Substitutions in an antibody Fv against a Pseudomonas DUF2511 domain-containing protein

The target, a DUF2511 domain-containing protein from Pseudomonas, or possibly one domain of it: MLKEMVGTGLLLAAFALVGCSGQDEGKEVSAKDFGDDWPFTVSSVQLFCEPNPPKAFMKAPDGSFYALNASAKRFAQQRGWLEVKRVLKPSRWIEGVPADYLTISQQAIELCPQS

The starting Fv, with each chain numbered sequentially: VH: EVQLQQSGPELVKPGASVKMSCKASGYYFEFYLMHWVKQKPGQGLEWIGYIDPDEGIQKYNEKFKGKATLTSDKSSSTAYMELSSLTSEDSAVYYCARGIYGAYWGQGTLVTVSA VL: DIVMTQSPATLSVTPGDRVSLSCRASQSISNNYHWYRQKSHESPRLLIKYRDQRASGIPSRFSGSGSGSDFTLSINSVEPEDVGVYYCQNGSGFRTTFGSGTKLEIK

Predicted structure:
Amino acid sequence: MLKEMVGTGLLLAAFALVGCSGQDEGKEVSAKDFGDDWPFTVSSVQLFCEPNPPKAFMKAPDGSFYALNASAKRFAQQRGWLEVKRVLKPSRWIEGVPADYLTISQQAIELCPQS
Amino acid sequence: EVQLQQSGPELVKPGASVKMSCKASGYYFEFYLMHWVKQKPGQGLEWIGYIDPDEGIQKYNEKFKGKATLTSDKSSSTAYMELSSLTSEDSAVYYCARGIYGAYWGQGTLVTVSA
Amino acid sequence: DIVMTQSPATLSVTPGDRVSLSCRASQSISNNYHWYRQKSHESPRLLIKYRDQRASGIPSRFSGSGSGSDFTLSINSVEPEDVGVYYCQNGSGFRTTFGSGTKLEIK
């Protein structure tokens, strides 16, 4: 029973097991609050931070999760977090380069406890 | 608690260089941006740039490109700023501050450029 | 790129006064505006982040408001400890910039 659910239970467990962080839904940020600096192809996301070490990630409107910093990328396969480039606009400044999302990643990191 | 301890005051001659430090404690140093800010006596705050210790990436105010060089050492949780080709215009207090908004500031490093 | 214009440059007040400090950006930007107070011989201290969120430990007499390019820091009853220089900061885009400051002093 449990082996089957682990093998096929992508929907069931991943978020429930981790989701007991004691926090509300993630911090919502949207294109309207960032204007031209908004880097994503979706209009809003929810930001999260998993501590120890700080792993910045976000949830898109379709329910998919994306890793935002190097720490989160190292855990992405284990957590089921996708590569953020899938939802990045092109840079406004440099042809062929994705938009910079560093400031949004930093907002997510600030959600982690300071100590 | 989060603390940023800056190196002591510097008295230097025109044309020389100076390197100051900002030692961080109480948090995961490599996952938060470190900003540097200049304040000439009796004047306002001027953003110099930031460093991302995790990626080793810097961003500079154009005014300070070629003047300031930002580095960091993850093993000692220390950020550094080097100022080159010093003139009297570089005499100021220099602050480090953590994060995209400066919730945590160092105490400042006074640099005096005098012949 | 983005110039932050603060007004007034100096404001002389009596304790208990209700005051408003203005900050205007040279173009409309996001709500990544922050406010600081710097007392004499001290590092700046964060008061308000993201336009209207009080930082930890900041008294409720401080509030922030505004939108687009025009932002206000309000103090609904000034106390003697509020003496200092107030700076707004734009945290949007590639660069961060500070306003020129508003000096608050007691008559």
């Amino acid at each position: 029973m449990l082996k089957e659910m682990v093998g096929t239970g992508l929907l069931l467990a991943a978020f429930a097991l981790v989701g007991c962080s004691g926090q509300d839904e993630g911090k919502e940020v949207s294109a309207k609050d960032f204007g031209d600096d908004w880097p994503f192809t979706v209009s809003s996301v929810q930001l999260f931070c998993e501590p120890n070490p700080p792993k910045a990630f976000m949830k898109a409107p379709d329910g998919s999760f994306y890793a935002l910093n190097a720490s989160a990328k190292r855990f992405a396969q284990q957590r089921g977090w996708l590569e953020v480039k899938r939802v990045l606009k092109p840079s406004r400044w440099i042809e062929g380069v994705p938009a910079d999302y560093l400031t949004i990643s930093q907002q997510a990191i600030e959600l982690c406890p300071q100590s | 608690e989060v603390q940023l301890q800056q190196s002591g005051p510097e008295l230097v001659k025109p044309g020389a260089s100076v390197k100051m430090s900002c030692k961080a404690s109480g948090y995961y140093f490599e996952f938060y941006l470190m900003h540097w800010v200049k304040q000439k006596p009796g004047q306002g705050l001027e953003w110099i740039g930031y460093i991302d210790p995790d990626e080793g990436i810097q961003k500079y105010n154009e005014k300070f490109k070629g003047k300031a060089t930002l580095t960091s050492d993850k093993s000692s949780s220390t950020a550094y700023m080097e100022l080159s080709s010093l003139t009297s215009e570089d005499s100021a207090v220099y602050y480090c501050a953590r994060g995209i908004y400066g919730a945590y500031w160092g105490q400042g490093t006074l640099v005096t450029v005098s012949a | 790129d983005i110039v932050m214009t603060q007004s007034p440059a100096t404001l002389s007040v009596t304790p208990g006064d209700r005051v408003s400090l203005s900050c205007r950006a040279s173009q409309s930007i996001s709500n990544n505006y922050h406010w600081y107070r710097q007392k004499s011989h001290e590092s700046p201290r964060l008061l308000i982040k993201y336009r209207d969120q009080r930082a930890s430990g900041i008294p409720s007499r401080f509030s922030g408001s505004g939108s687009g390019s025009d932002f206000t820091l309000s103090i609904n009853s000034v106390e003697p400890e509020d003496v200092g220089v107030y700076y707004c900061q734009n945290g949007s885009g590639f660069r961060t910039t500070f306003g020129s400051g508003t000096k608050l002093e007691i008559k």

All structures and binding effects here come from computation, not measurement.

1. Problem: Heavy Y28 hydrogen-bonds to target N52 and rests on P54, while heavy L33 lies against target L102 and Q106. Heavy Y101 and light N31 graze target E110 and D33, respectively. Are heavy Y28F, L33E and Y101G plus light N31S bad news for binding? Solution: Yes, predicted binding suffers greatly, and the starting design remains the reference, our best so far. No reliable pose emerges. A charge beside the nonpolar target L102 may be costly, but no single substitution can be blamed.

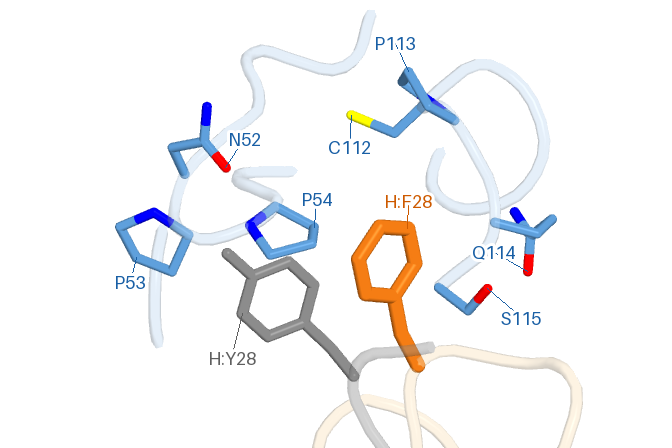
Heavy Y28F near target N52, P53 and P54, with the old side chain gray, the new orange and the target blue. These views use one predicted model apiece and draw its polar contacts as dashes; only those that persist from model to model count as bonds in the text.

2. Problem: Heavy R98 forms a salt bridge with target E110 and a hydrogen bond with Q114. Does the heavy R98Y mutant enhance binding? Solution: No, it reduces predicted binding and is dropped. Tyrosine lacks the positive charge, which may matter near target E110, though the modelled complex is too uncertain to say.

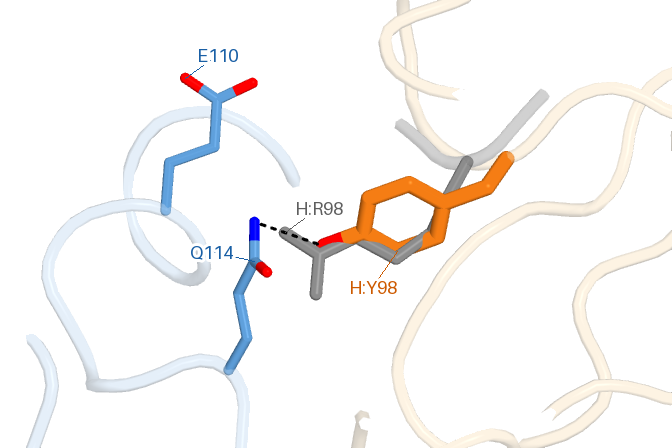
Heavy R98Y with target E110 and Q114.

3. Problem: Heavy Y50, in CDR-H2, leans on target L102. Can you determine whether binding rises after heavy Y50L? Solution: It rises in the prediction, making this mutant the reference. Leucine only brushes target L102, but heavy Y28 gains target S115 and heavy E55 hydrogen-bonds to the backbone of target A70. A smaller side chain may let neighbouring loops settle better.

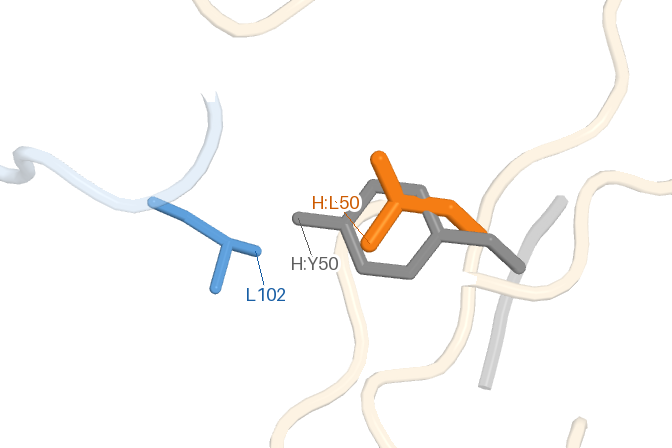
Heavy Y50L with target L102.

4. Problem: Heavy Y27, in CDR-H1, just reaches target Q114 and S115. Frankly, is heavy Y27D bad news? Solution: No, the prediction is neutral, and the reference stands. Aspartate skims target S115, while heavy Y28 trades that residue for target N52 and P53. Heavy position 27 seems too peripheral to matter much.

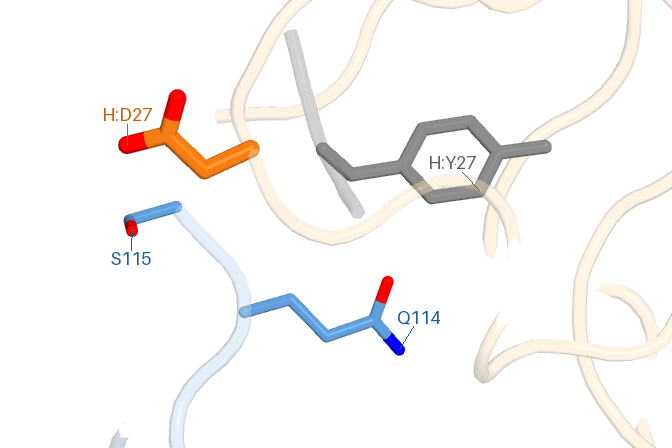
Heavy Y27D with target Q114 and S115.

5. Problem: Heavy Y32, in CDR-H1, sits against I109 on a target helix. Does heavy Y32A enhance binding? Solution: No, computed binding weakens, so tyrosine stays. Alanine makes only glancing contact with target Q106 and is probably too short to cover the hydrophobic I109.

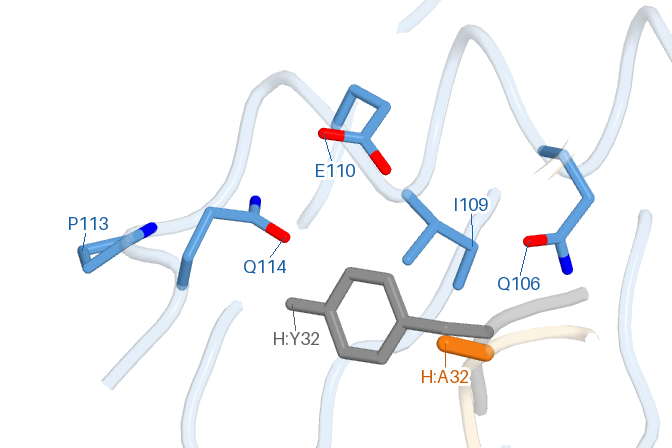
Heavy Y32A with target Q106, I109 and E110.

6. Problem: Heavy Y28 rests on target P54 and S115, and heavy Y32 on target I109. Does binding rise after heavy Y28Q with Y32S? Solution: No, it is predicted to fall, and neither is kept. Glutamine retains target P54, but serine misses I109, and heavy F31 loses target S71. Removing the heavy Y32 ring could explain this, as it could for alanine, though glutamine may contribute.

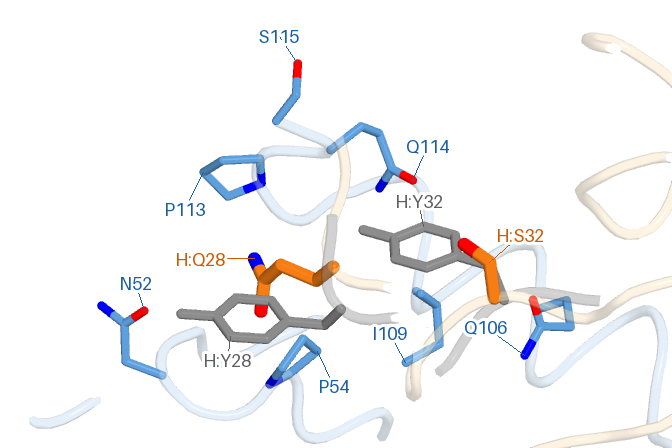
Heavy Y28Q and Y32S with target P54, I109 and S115.

7. Problem: Heavy L33 contacts target L102 and Q106, hydrogen-bonding to the latter through its backbone. Light Y50 grazes target K27 and Q107. Is heavy L33H with light Y50F bad news? Solution: Yes, modelled binding suffers, and the reference holds. Phenylalanine meets target T103 and Q107, but histidine keeps only L102, and heavy positions 31 and 33 both lose their backbone bonds to target Q106. Those losses plausibly outweigh gains such as a salt bridge from heavy D54 to target R74.

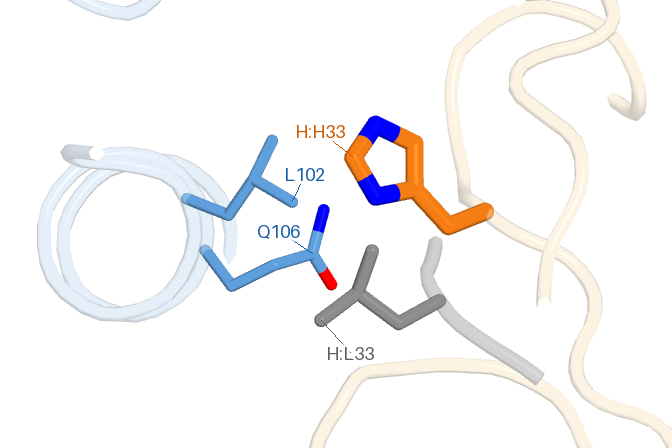
Heavy L33H with target L102 and Q106.

8. Problem: Heavy K59, in CDR-H2, makes a salt bridge with target D100. Does the heavy K59Y mutant enhance binding? Solution: No, it sharply reduces predicted binding, so lysine stays. The Fv cannot be placed with confidence, suggesting that this charge pair helps anchor it.

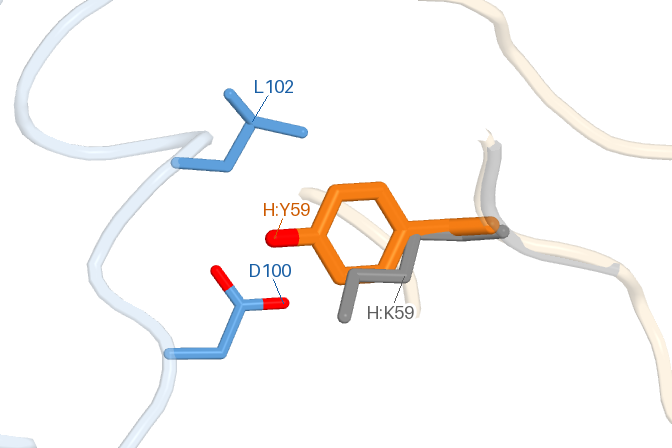
Heavy K59Y laid onto the earlier design's pose, with target D100 and L102.

9. Problem: The backbone of light G93, in CDR-L3, hydrogen-bonds to target T103. Can you determine whether binding rises after light G93R? Solution: Predicted binding stays about flat, and the reference is unchanged. Arginine lies against target W93 and pairs with D37, but also approaches the positive target R92. Attraction and repulsion may roughly cancel.

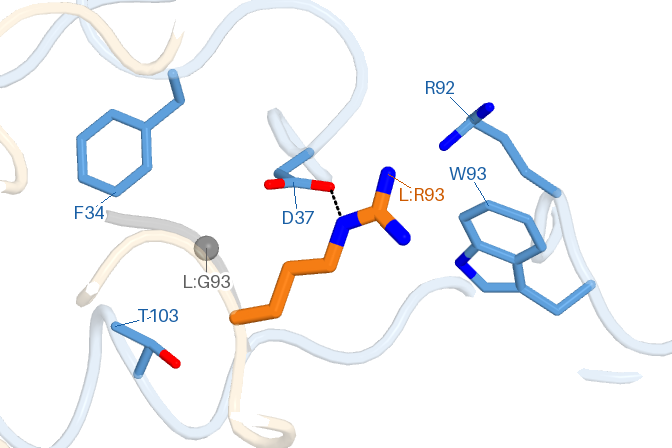
Light G93R with target D37, R92, W93 and T103.

10. Problem: Heavy Y28 contacts target P54 and S115, and heavy L33 contacts target L102 and Q106. Is heavy Y28Q with L33W bad news? Solution: Yes, binding is expected to suffer, and both are discarded. Tryptophan preserves leucine's contacts and adds target T103, while glutamine merely skims target N52, P53 and P54. Either lost packing on proline or tryptophan's bulk could be responsible.

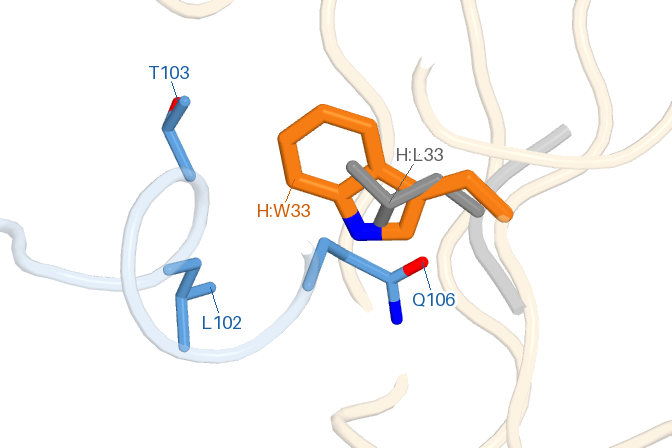
Heavy L33W with target L102, T103 and Q106.

11. Problem: Heavy L33, in CDR-H1, still lies against target L102 and Q106. Does heavy L33I enhance binding? Solution: Yes, it enhances predicted binding and joins the reference. Isoleucine keeps both contacts and the backbone bond to target Q106. Heavy L50 now presses on target L102, and light N32 hydrogen-bonds to the backbone of target D33. Different branching at the same size may seat the Fv more snugly.

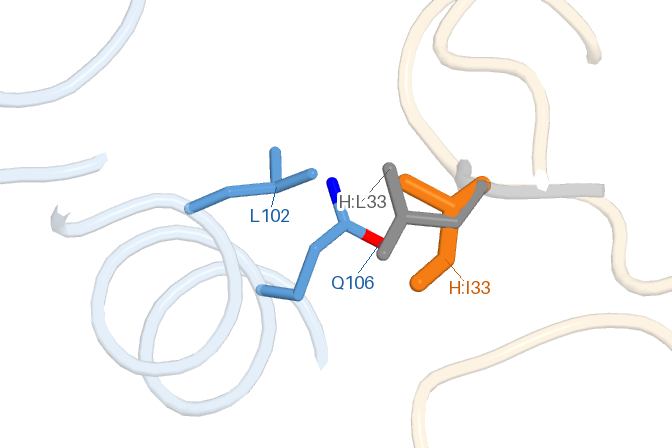
Heavy L33I with target L102 and Q106.

12. Problem: Light Y50, in CDR-L2, brushes target K27 and Q107. Does binding rise after light Y50F alone? Solution: No, it stays roughly level in the model, so tyrosine remains. Phenylalanine settles on target Q107, and heavy E55 pairs with target K73, without net benefit. The hydroxyl seems dispensable, which points to histidine as the liability in mutant 7, although the reference differed.

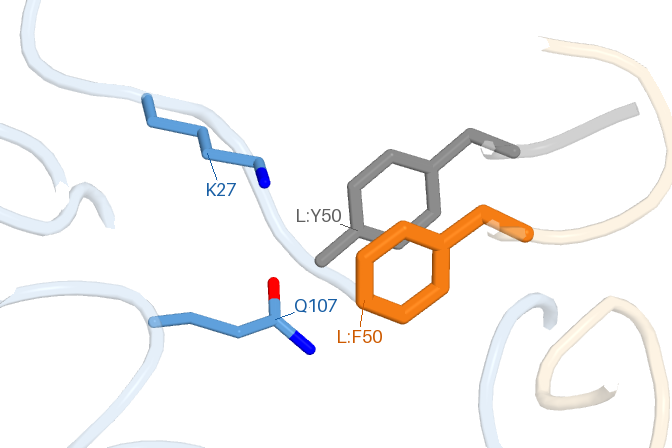
Light Y50F with target K27 and Q107.

13. Problem: Heavy Y101, in CDR-H3, grazes target E110. In CDR-L3, light S92 and G93 skim the surface around target D37, and light F94 rests on target D100. Are heavy Y101T and light S92V, G93N and F94L bad news? Solution: No, good news: predicted binding rises, and all four enter the reference. Threonine hydrogen-bonds to target E110 through side chain and backbone, while heavy R98 loses its salt bridge there. Asparagine meets target D37, leucine covers target L102 and T103, and valine makes only faint contacts. A closer fit along the target helix may explain the gain, but the credit cannot be divided.

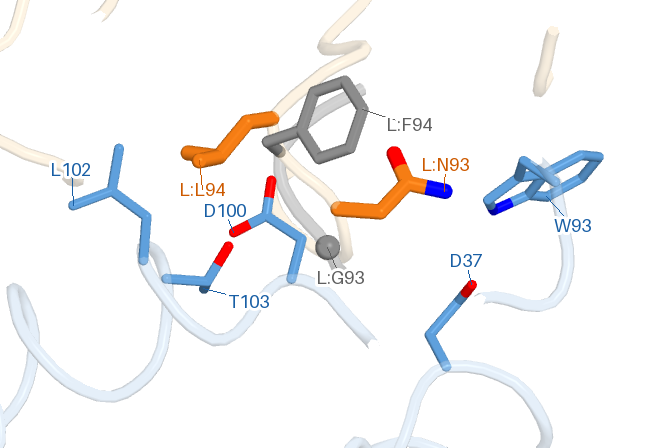
Light F94L and G93N with target D37, D100, L102 and T103.

14. Problem: Heavy F31 lies on target P53, P54 and S71. Light N32 contacts target F34 and hydrogen-bonds to Q107 and the D33 backbone. Does heavy F31E with light N32Y enhance binding? Solution: Yes, computed binding improves, and this mutant becomes the reference. Glutamate touches target P54 and I109, hydrogen-bonds to N69 and S71, and forms a salt bridge with R74. Tyrosine spreads over target D33, F34 and Q107. The polar patch may suit a carboxylate, and the ring may add useful packing, but neither substitution is tested alone.

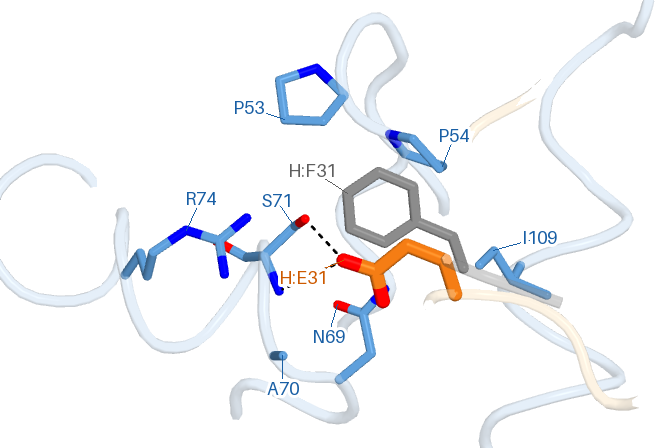
Heavy F31E with target P54, N69, S71 and R74.

15. Problem: Heavy D54, in CDR-H2, scarcely reaches target A70. Can you determine whether binding rises after heavy D54Q? Solution: It is predicted to stay about flat, so the reference stands. Glutamine sits closer against target A70, but heavy E31 loses its bonds to target R74 and the S71 backbone, perhaps an even trade.

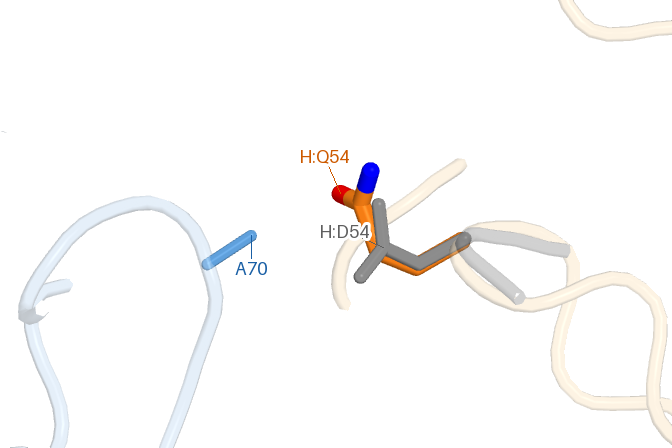
Heavy D54Q with target A70.

16. Problem: Heavy G102, in CDR-H3, has no lasting contact with the target. Honestly, is heavy G102L bad news? Solution: No, predicted binding hardly changes, and glycine stays. Leucine finds no steady partner either. Heavy E31 again loses its salt bridge to target R74, suggesting that this pair is not essential.

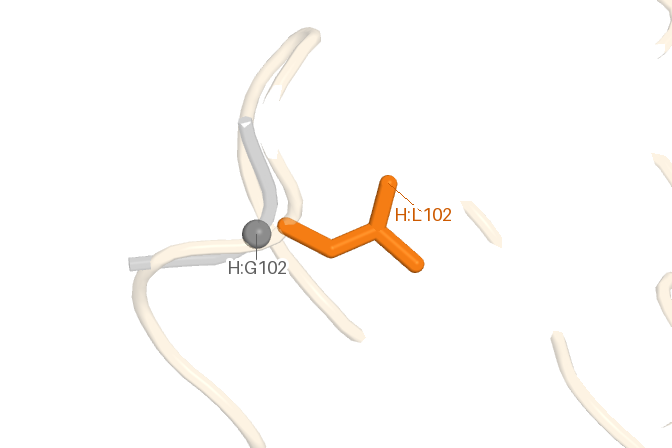
Heavy G102L, with no target residue close enough to draw.

The best design overall is mutant 14, predicted to bind far better than the start, with a confidently modelled interface. It carries heavy F31E, L33I, Y50L and Y101T, and light N32Y, S92V, G93N and F94L.

Its sequence: VH: EVQLQQSGPELVKPGASVKMSCKASGYYFEEYIMHWVKQKPGQGLEWIGLIDPDEGIQKYNEKFKGKATLTSDKSSSTAYMELSSLTSEDSAVYYCARGITGAYWGQGTLVTVSA VL: DIVMTQSPATLSVTPGDRVSLSCRASQSISNYYHWYRQKSHESPRLLIKYRDQRASGIPSRFSGSGSGSDFTLSINSVEPEDVGVYYCQNGVNLRTTFGSGTKLEIK

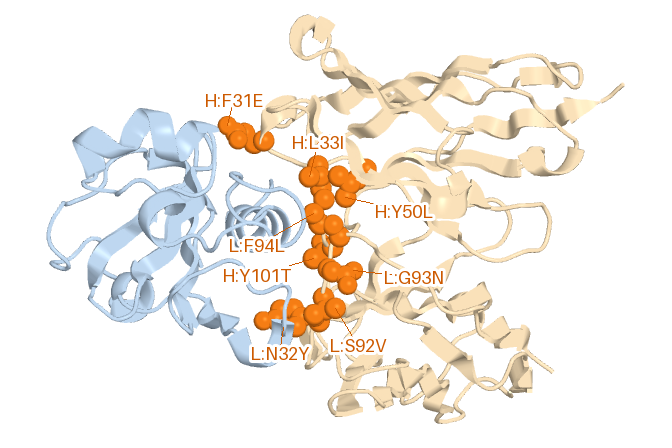
The final complex, with the target pale blue, the binder pale orange and side chains that differ from the start as orange spheres.

So what does this target want? The predictions favor hydrophobic cover along its helix from L102 to E110: heavy I33 and light L94 at target L102, the heavy Y32 ring on target I109, and heavy I100 across target T103, Q106 and Q107. They also favor leucine over tyrosine at heavy 50. Polar partners complete the fit, with the backbones of heavy 31 and 33 bonding to target Q106, heavy T101 to target E110, and a positive heavy K59 pairing with target D100. On the flanks, the favored design places heavy E31 by target N69 and S71, and rings at heavy 28 and light 32 against target P54 and F34, respectively.

The predictions argue against shrinking heavy Y32 or replacing heavy K59 or R98 with tyrosine. Charged, polar or bulky residues at heavy 33 also look unfavorable, though they appear only alongside other substitutions. Extra salt bridges at the edges bring no clear predicted gain.